Biochemist: How does a binder cover a patch of greasy strands while also satisfying the charged groups around it? That is the problem at this site on an integrase core domain-containing protein from Streptomyces. Our binder is a nanobody, and numbering runs sequentially along each chain.

Target: MRERDITGVTRRKRRSLTRPAKKAVPAHDLIGRDFTAADPGLKLVGDITYIPTDKGWLYLATWLDLATREIVGYSMADHHRASLVVDALTMAAGRGRLQTGCIVHSDRGAEYTSDELRREISRLGLRQSMG

Starting nanobody: QVQLQESGGGLVQPGGSLRLSCAASGDTFSGYAYGWYRQAPGHQRELVAVKIDEVITVYTESVKGRFTISRDNARKMVYLQMNSLKPEDTAVYYCNAADLLNLRRLGGADSYWGQGTQVTVSS

Predicted starting complex, target first:
Amino acid sequence: MRERDITGVTRRKRRSLTRPAKKAVPAHDLIGRDFTAADPGLKLVGDITYIPTDKGWLYLATWLDLATREIVGYSMADHHRASLVVDALTMAAGRGRLQTGCIVHSDRGAEYTSDELRREISRLGLRQSMG
Amino acid sequence: QVQLQESGGGLVQPGGSLRLSCAASGDTFSGYAYGWYRQAPGHQRELVAVKIDEVITVYTESVKGRFTISRDNARKMVYLQMNSLKPEDTAVYYCNAADLLNLRRLGGADSYWGQGTQVTVSS
Repeated sequence: MRERDITGVTRRKRRSLTRPAKKAVPAHDLIGRDFTAADPGLKLVGDITYIPTDKGWLYLATWLDLATREIVGYSMADHHRASLVVDALTMAAGRGRLQTGCIVHSDRGAEYTSDELRREISRLGLRQSMG
Repeated sequence: QVQLQESGGGLVQPGGSLRLSCAASGDTFSGYAYGWYRQAPGHQRELVAVKIDEVITVYTESVKGRFTISRDNARKMVYLQMNSLKPEDTAVYYCNAADLLNLRRLGGADSYWGQGTQVTVSS
């Protein structure tokens, strides 16, 4: 299901004025420069696409399977809070597109370093990777 | 490397239709999001439509209901069907391909562009 009529809103207020020490531990890079996978459901790459429309910004979170090069989960909204990337991951899981221990790789953006995503990754039995 | 060549532009009266085509070559077709952008004189290039994959499609608001982007994977073609054309649709239309591994900068410097095709909507 897609939401194509959402008017984009830029949210640049996710930066905290303080840096909680207990959230400072980053995920290790588990893929190195190997953006390939032998089978579907073993490695995904997360990305957020900023789509400029004449009604404003639309944000698309995707999880791309590195074996098939297909988007296996996505979410669109006029915000880019952590729930955007979490909803996309939950979609991929609900479609049966993830093997246990699947590596989900992203940059260190605020959406991906969130507790919300970490909890969902743990709940699904996946392995978080950041580069 | 991806090479893109547009065709199908021309002069059309208001209310008319045109179909733009974009032939892709040089790399696999399936690894890319394909889009159409346009640039009118004195304006910045703007997104018209993008087809991220076979499911995810986004249109800018001013063209919704009038334009349809599609792709033919077997022929490695991208199309823009343009109906109910208006004078404000007058622009050079560019085909764009963006690597699915690098979508953050959709339509940016790391993507591939065609040469453009002129669409003119005038009485």

Structural biologist: Nothing here is measured: the structures are predicted, and each effect comes from comparing modelled interfaces. The nanobody's CDR2 lies on the target's I51, L58, L60, I71 and Y74, and the adjoining framework hydrogen-bonds to target D54. CDR3 brings leucines to target T49 and L64, and an arginine to D47 and D107. Each mutant is built on, and compared with, the best design so far, our baseline.

Biochemist: Suppose I say V55A with L106H would impair recognition of the target. True?

Structural biologist: True, predicted recognition is impaired. In CDR2, alanine hardly reaches target Y74, where valine sat. In CDR3, histidine makes a backbone hydrogen bond with target Y50 but gives up leucine's packing against T49 and I51. Either loss of nonpolar contact could be responsible.

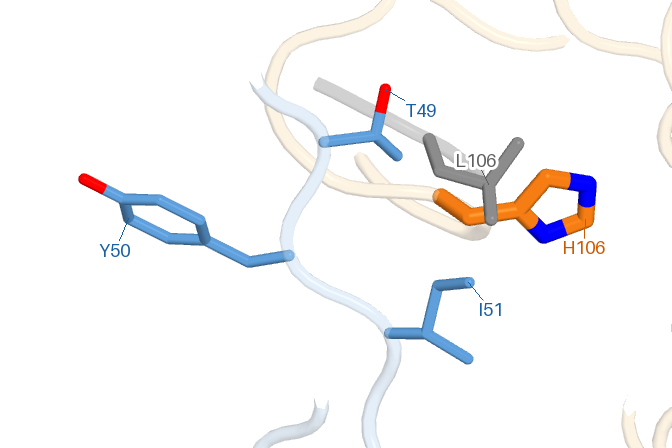
L106H beside target T49, Y50 and I51, with the old side chain gray, the new one orange and the target's residues blue. Dashes in these pictures mark polar contacts in a single prediction; the text goes by what most predictions agree on, which may be fewer bonds.

Biochemist: Is the predicted effect of Y59W on affinity positive, negative or null?

Structural biologist: Strongly negative. Neither ring keeps steady contact with the target at this CDR2 position, yet the nanobody's nearby T60 and S62 lose hydrogen bonds to target D54. The larger ring may disturb that framework segment indirectly.

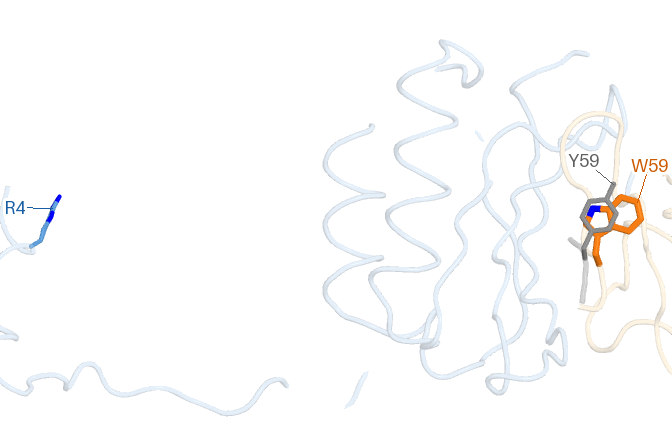
Y59W, with target R4.

Biochemist: Would D53T with L100Y leave binding unaffected?

Structural biologist: Yes, predicted binding is essentially unchanged, so the baseline stays. The pose does shift. The CDR2 threonine settles against target I71, which aspartate only grazed, and the CDR3 tyrosine also meets I71, whereas leucine lay on L64. The nanobody's V55 and L103 lose contacts, so gains and losses may cancel.

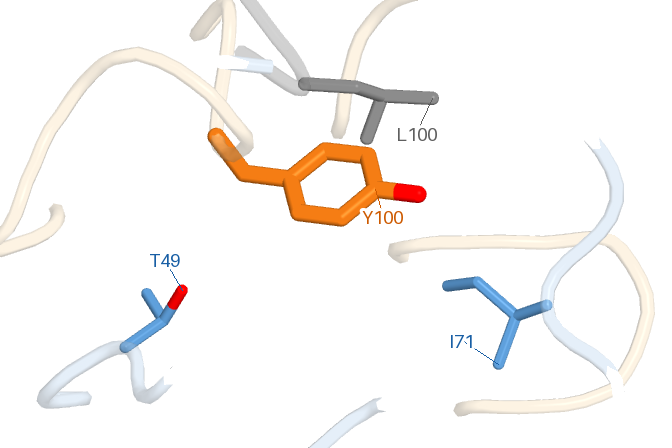
L100Y near target T49 and I71, with the old binder laid onto the new pose.

Biochemist: Does the S30K and Y59P mutant enhance binding?

Structural biologist: No, it reduces predicted binding. Serine in CDR1 only brushed target R69, while lysine forms a salt bridge with E70. Proline hardly touches the target, but the nanobody's V55, I56 and T60 all lose contacts. Its constrained backbone could be distorting CDR2, though the pair cannot be separated.

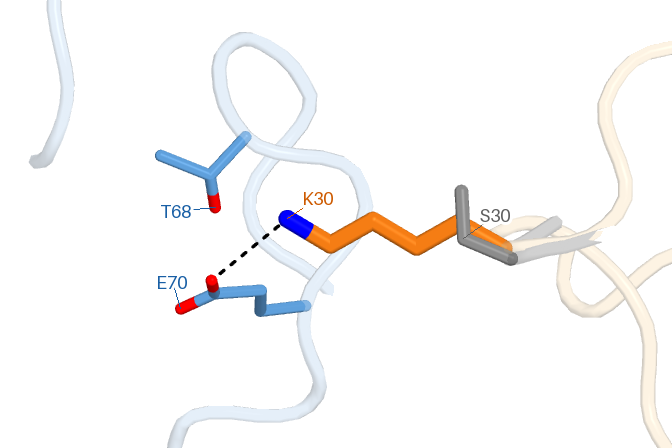
S30K, with target T68 and E70.

Biochemist: L103R with L106Q would impair recognition. True?

Structural biologist: True, and severely in the prediction. In CDR3, arginine keeps leucine's contact with target T49 and adds a hydrogen bond there, but loses the backbone bond to D47. Glutamine trades packing on T49 and I51 for a backbone bond with Y50. Framework contacts with target D54 and K55 also slip. Polar side chains seem poor replacements for this leucine pair.

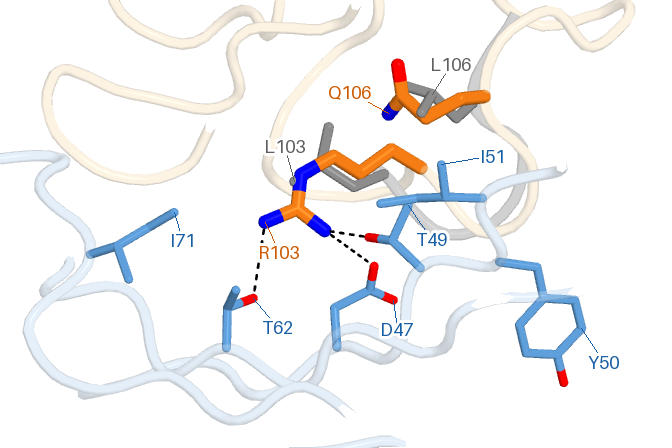
L103R and L106Q among target D47, T49, Y50 and I51.

Biochemist: Is the effect of E54G positive, negative or null?

Structural biologist: Null, as computed, and it is not kept. Neither glutamate nor glycine holds a steady target contact from this CDR2 position. The nanobody's D53 gains a hydrogen bond to the backbone of target I71, while its V55 leaves Y74 and its R104 loses the D47 salt bridge. The glutamate looks dispensable.

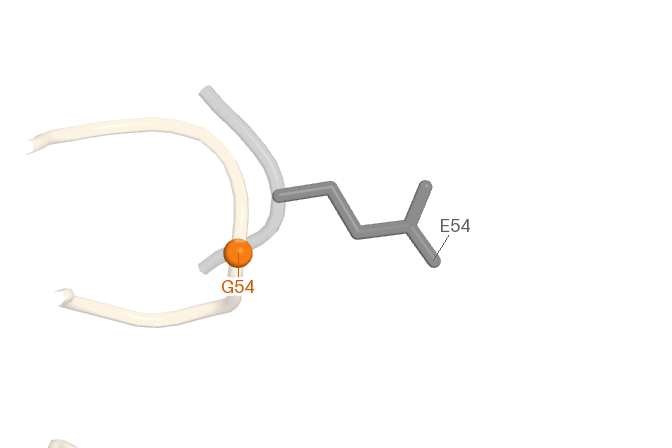
E54G, with no target residue close enough to draw.

Biochemist: Is it true that I52Y with L103H would leave binding unaffected?

Structural biologist: No, predicted binding drops sharply. In CDR2, tyrosine keeps isoleucine's contact with target L60, reaches I71 and hydrogen-bonds to T49. Histidine, however, loses leucine's hold on target T49 and D47, and the framework's grip on D54 loosens. Extra contacts at one position do not guarantee a better interface.

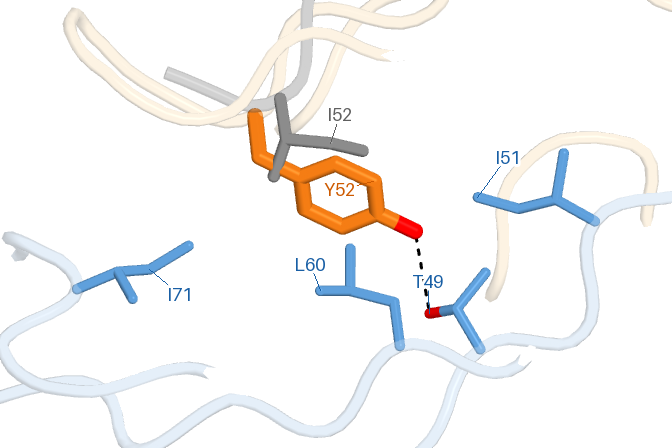
I52Y, with target T49, I51, L60 and I71.

Biochemist: Does I56T enhance binding?

Structural biologist: No, predicted binding falls a long way. This CDR2 isoleucine spans target L60, I71 and Y74; threonine retains only Y74, and the pose shifts. Both residues branch at the beta carbon, but threonine is shorter and carries a hydroxyl, probably a poor match for this hydrophobic patch.

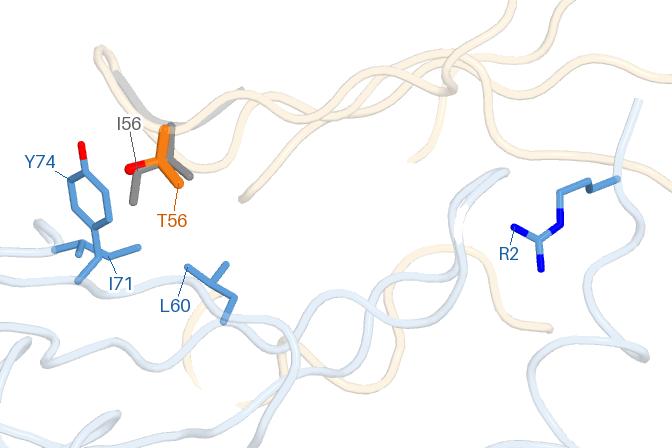
I56T, with target L60, I71 and Y74.

Biochemist: I56T together with L106I would impair recognition. True?

Structural biologist: True, the predicted loss is large. Threonine again holds only target Y74, and isoleucine at 106 keeps T49 but lets go of I51. New packing elsewhere does not compensate. Since I56T alone does comparable damage, we learn little about L106I except that it offers no rescue.

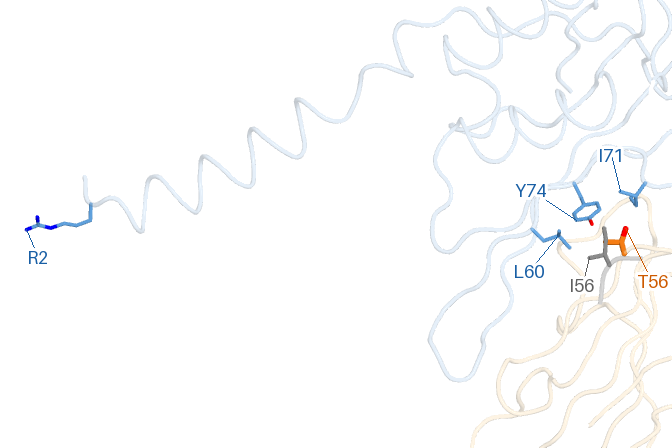
I56T in the double mutant, beside target L60, I71 and Y74.

Biochemist: Is the effect of V58P with L103Y positive, negative or null?

Structural biologist: Strongly negative in the prediction, with no reliable placement of the nanobody, so I cannot describe new contacts. The CDR2 valine lay against target I51 and L58, and the leucine against T49. Proline's backbone restriction or tyrosine's bulk could be at fault.

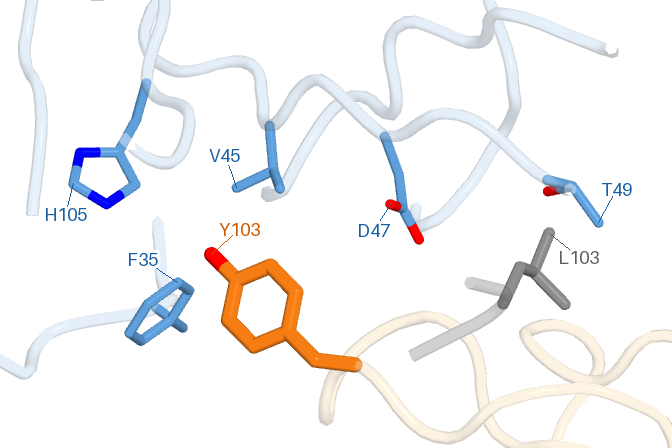
L103Y laid onto the earlier design's pose, near target V45, D47 and T49.

Biochemist: Would I56V with L101V leave binding unaffected?

Structural biologist: No, predicted binding drops. Valine at 56 keeps target L60 and Y74 but misses I71. In CDR3, leucine 101 rested on target V45, L64 and R69, whereas valine only skims L64 and R69. Each substitution removes one carbon, suggesting that reach matters as well as hydrophobicity.

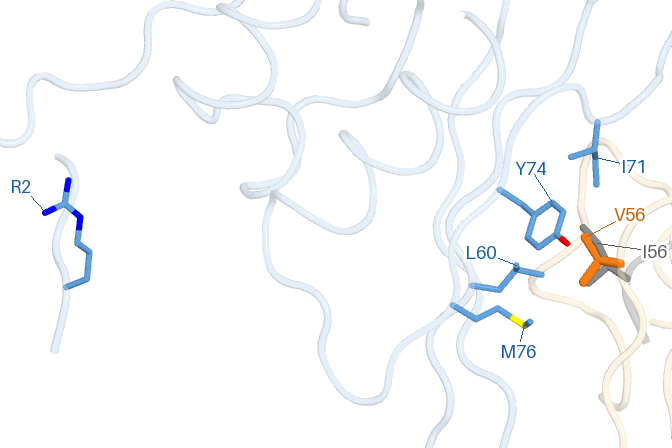
I56V, with target L60, I71, Y74 and M76.

Biochemist: Does R104K enhance binding?

Structural biologist: Yes, it enhances predicted binding and becomes the baseline. Arginine formed salt bridges with target D47 and D107, plus a backbone hydrogen bond to D47. Lysine keeps only the D107 bridge, and the nanobody's L106 comes off T49. The positive charge still has an acidic partner, but the contacts do not explain the gain.

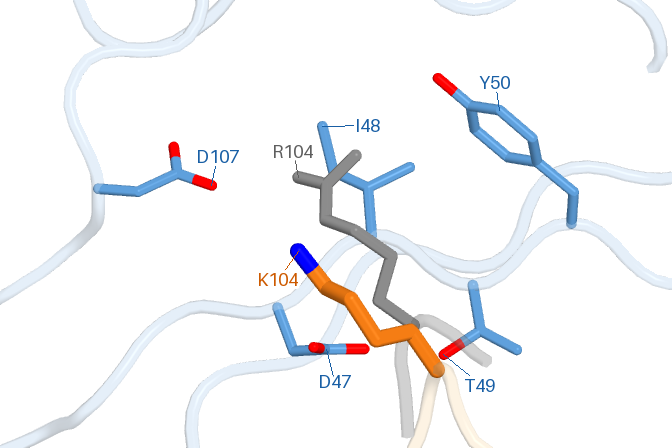
R104K, with target D47, T49 and D107.

Biochemist: On that baseline, I56W would impair recognition. True?

Structural biologist: True, predicted recognition suffers badly, and the complex cannot be modelled with confidence. Tryptophan is hydrophobic, but its broad, rigid ring may not fit where isoleucine nestled among target L60, I71 and Y74. With the smaller replacements, that suggests a closely matched shape.

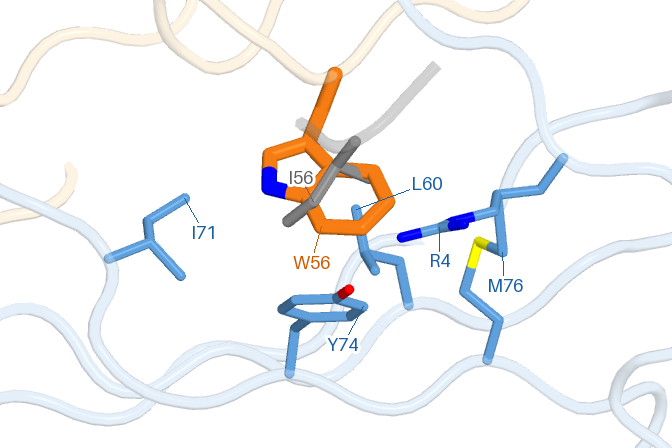
I56W, with target L60, I71, Y74 and M76.

Biochemist: Is the effect of L100E positive, negative or null?

Structural biologist: Negative, as modelled. Leucine lay against target L64; glutamate makes only glancing contact with L64, R69 and I71, and forms no salt bridge with that arginine. The nanobody's I52 also leaves target L60, although its K104 gains a bridge to D47. An unpaired charge beside nonpolar residues is plausibly costly.

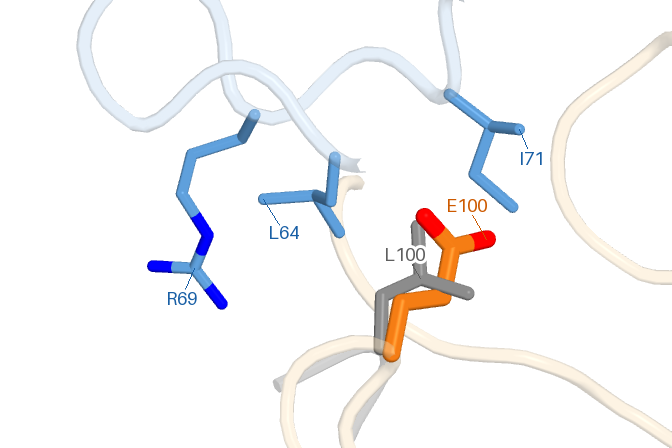
L100E, with target L64, R69 and I71.

Biochemist: Is it true that V58L with K104N would leave binding unaffected?

Structural biologist: No, predicted binding declines. The pose shifts, and the new leucine exchanges target I51 for M76 while still touching the target's L58. Neutral asparagine loses the D107 salt bridge and only brushes D47, I48 and T49. The missing charge is a reasonable suspect, but the leucine may contribute.

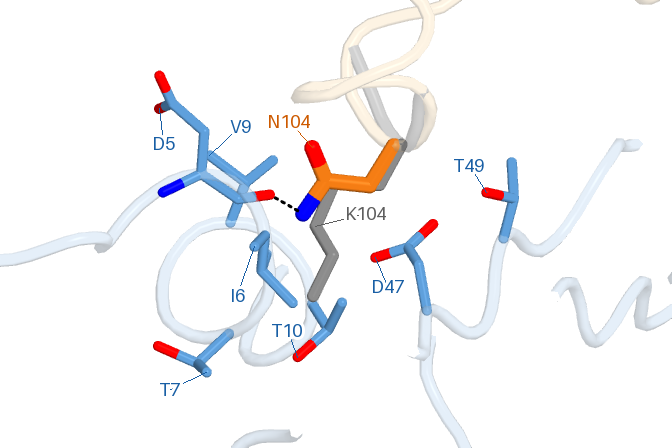
K104N near target D47 and T49, with the old binder laid onto the new pose.

Biochemist: Does G31N with V55E enhance binding?

Structural biologist: Yes, predicted binding improves, and both substitutions join R104K in the baseline. Glutamate preserves valine's packing on target Y74, adds a hydrogen bond to it and forms a salt bridge with R95, on a helix. In CDR1, asparagine just grazes target R69, where glycine had no steady contact. The contacts point to glutamate, whose carbons and carboxylate both find partners, but neither substitution appears alone.

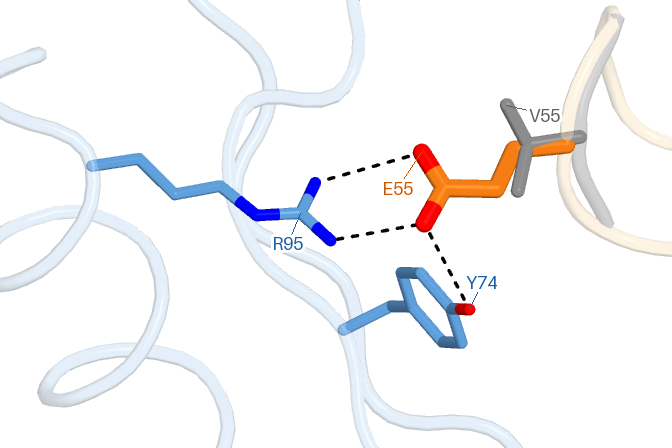
V55E, with target Y74 and R95.

Biochemist: L100F would impair recognition. True?

Structural biologist: True, by a wide predicted margin. Phenylalanine lies on target T49 and I71 instead of leucine's L64. Despite new CDR3 contacts, the nanobody's I52 loses target L60 and its I56 loses M76, so the ring may unsettle CDR2. Tyrosine was tolerated here alongside D53T on the starting design, so bulk alone is not a sufficient explanation.

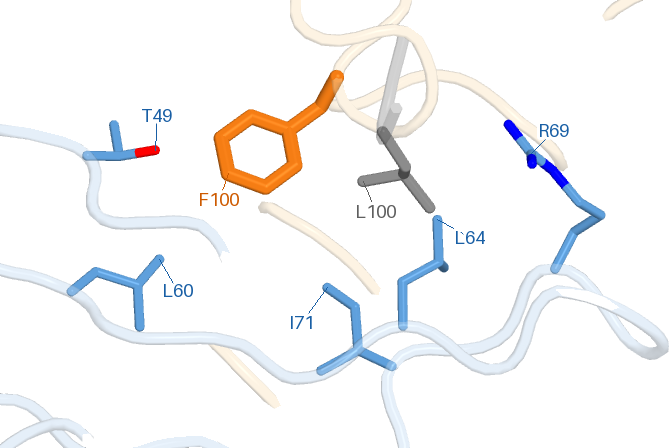
L100F, with target T49, L60, L64 and I71.

Biochemist: Is the effect of I56V with L103Y positive, negative or null?

Structural biologist: Strongly negative as computed, and no trustworthy pose emerges. In the baseline, isoleucine covers target L60, I71, Y74 and M76, while leucine covers T49. Both mutants containing L103Y lack a reliable pose, which casts suspicion on tyrosine, although each carries another substitution.

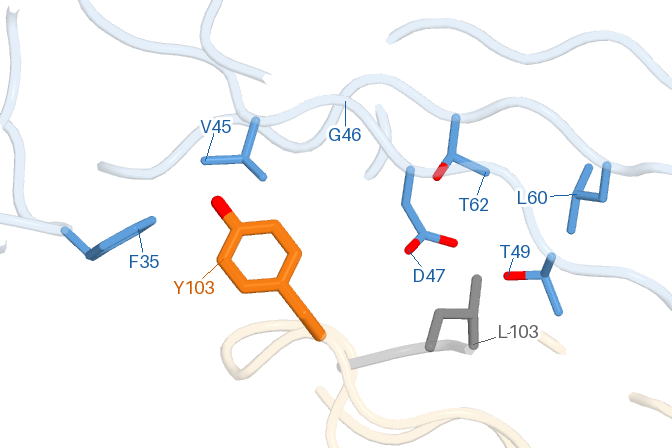
L103Y laid onto the earlier design's pose, among target D47, T49, L60 and T62.

Biochemist: Which design comes out best overall?

Structural biologist: The one carrying G31N, V55E and R104K. Its interface is confidently modelled, and its predicted binding is far better than the starting nanobody's.

Final nanobody: QVQLQESGGGLVQPGGSLRLSCAASGDTFSNYAYGWYRQAPGHQRELVAVKIDEEITVYTESVKGRFTISRDNARKMVYLQMNSLKPEDTAVYYCNAADLLNLKRLGGADSYWGQGTQVTVSS

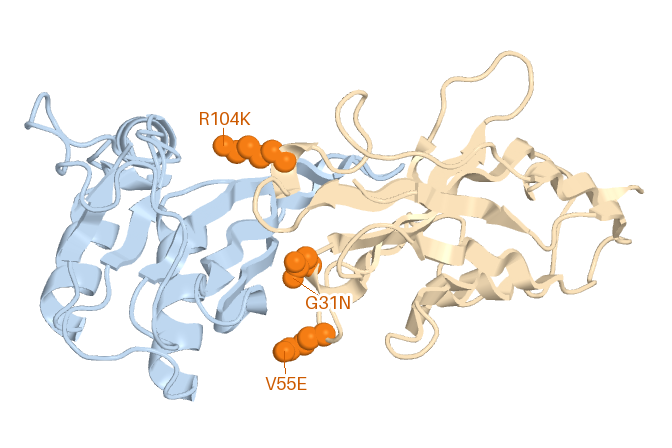
The whole final complex, with the target pale blue, the binder pale orange and side chains that differ from the start as orange spheres.

Biochemist: So what does this target want from a binder?

Structural biologist: The predictions favor medium-sized aliphatic side chains across the strands. In CDR2, that means I56 against target L60, I71, Y74 and M76, flanked by the nanobody's I52 and V58. In CDR3, it means L100 and L101 over target L64, and L103 on T49.

Around that core, they favor charges with partners: nanobody E55 facing target Y74 and R95, and K104 facing D107. The framework's T60, E61 and S62 supply hydrogen bonds to target D54, and contacts there slip in many mutants predicted to bind less well.

They disfavor threonine or tryptophan at nanobody position 56, tryptophan at 59, and glutamate or phenylalanine at 100. Paired substitutions also argue, less directly, against prolines in CDR2, shorter side chains at 56 and 101, polar or aromatic residues at 103, polar ones at 106, and removing the charge at 104.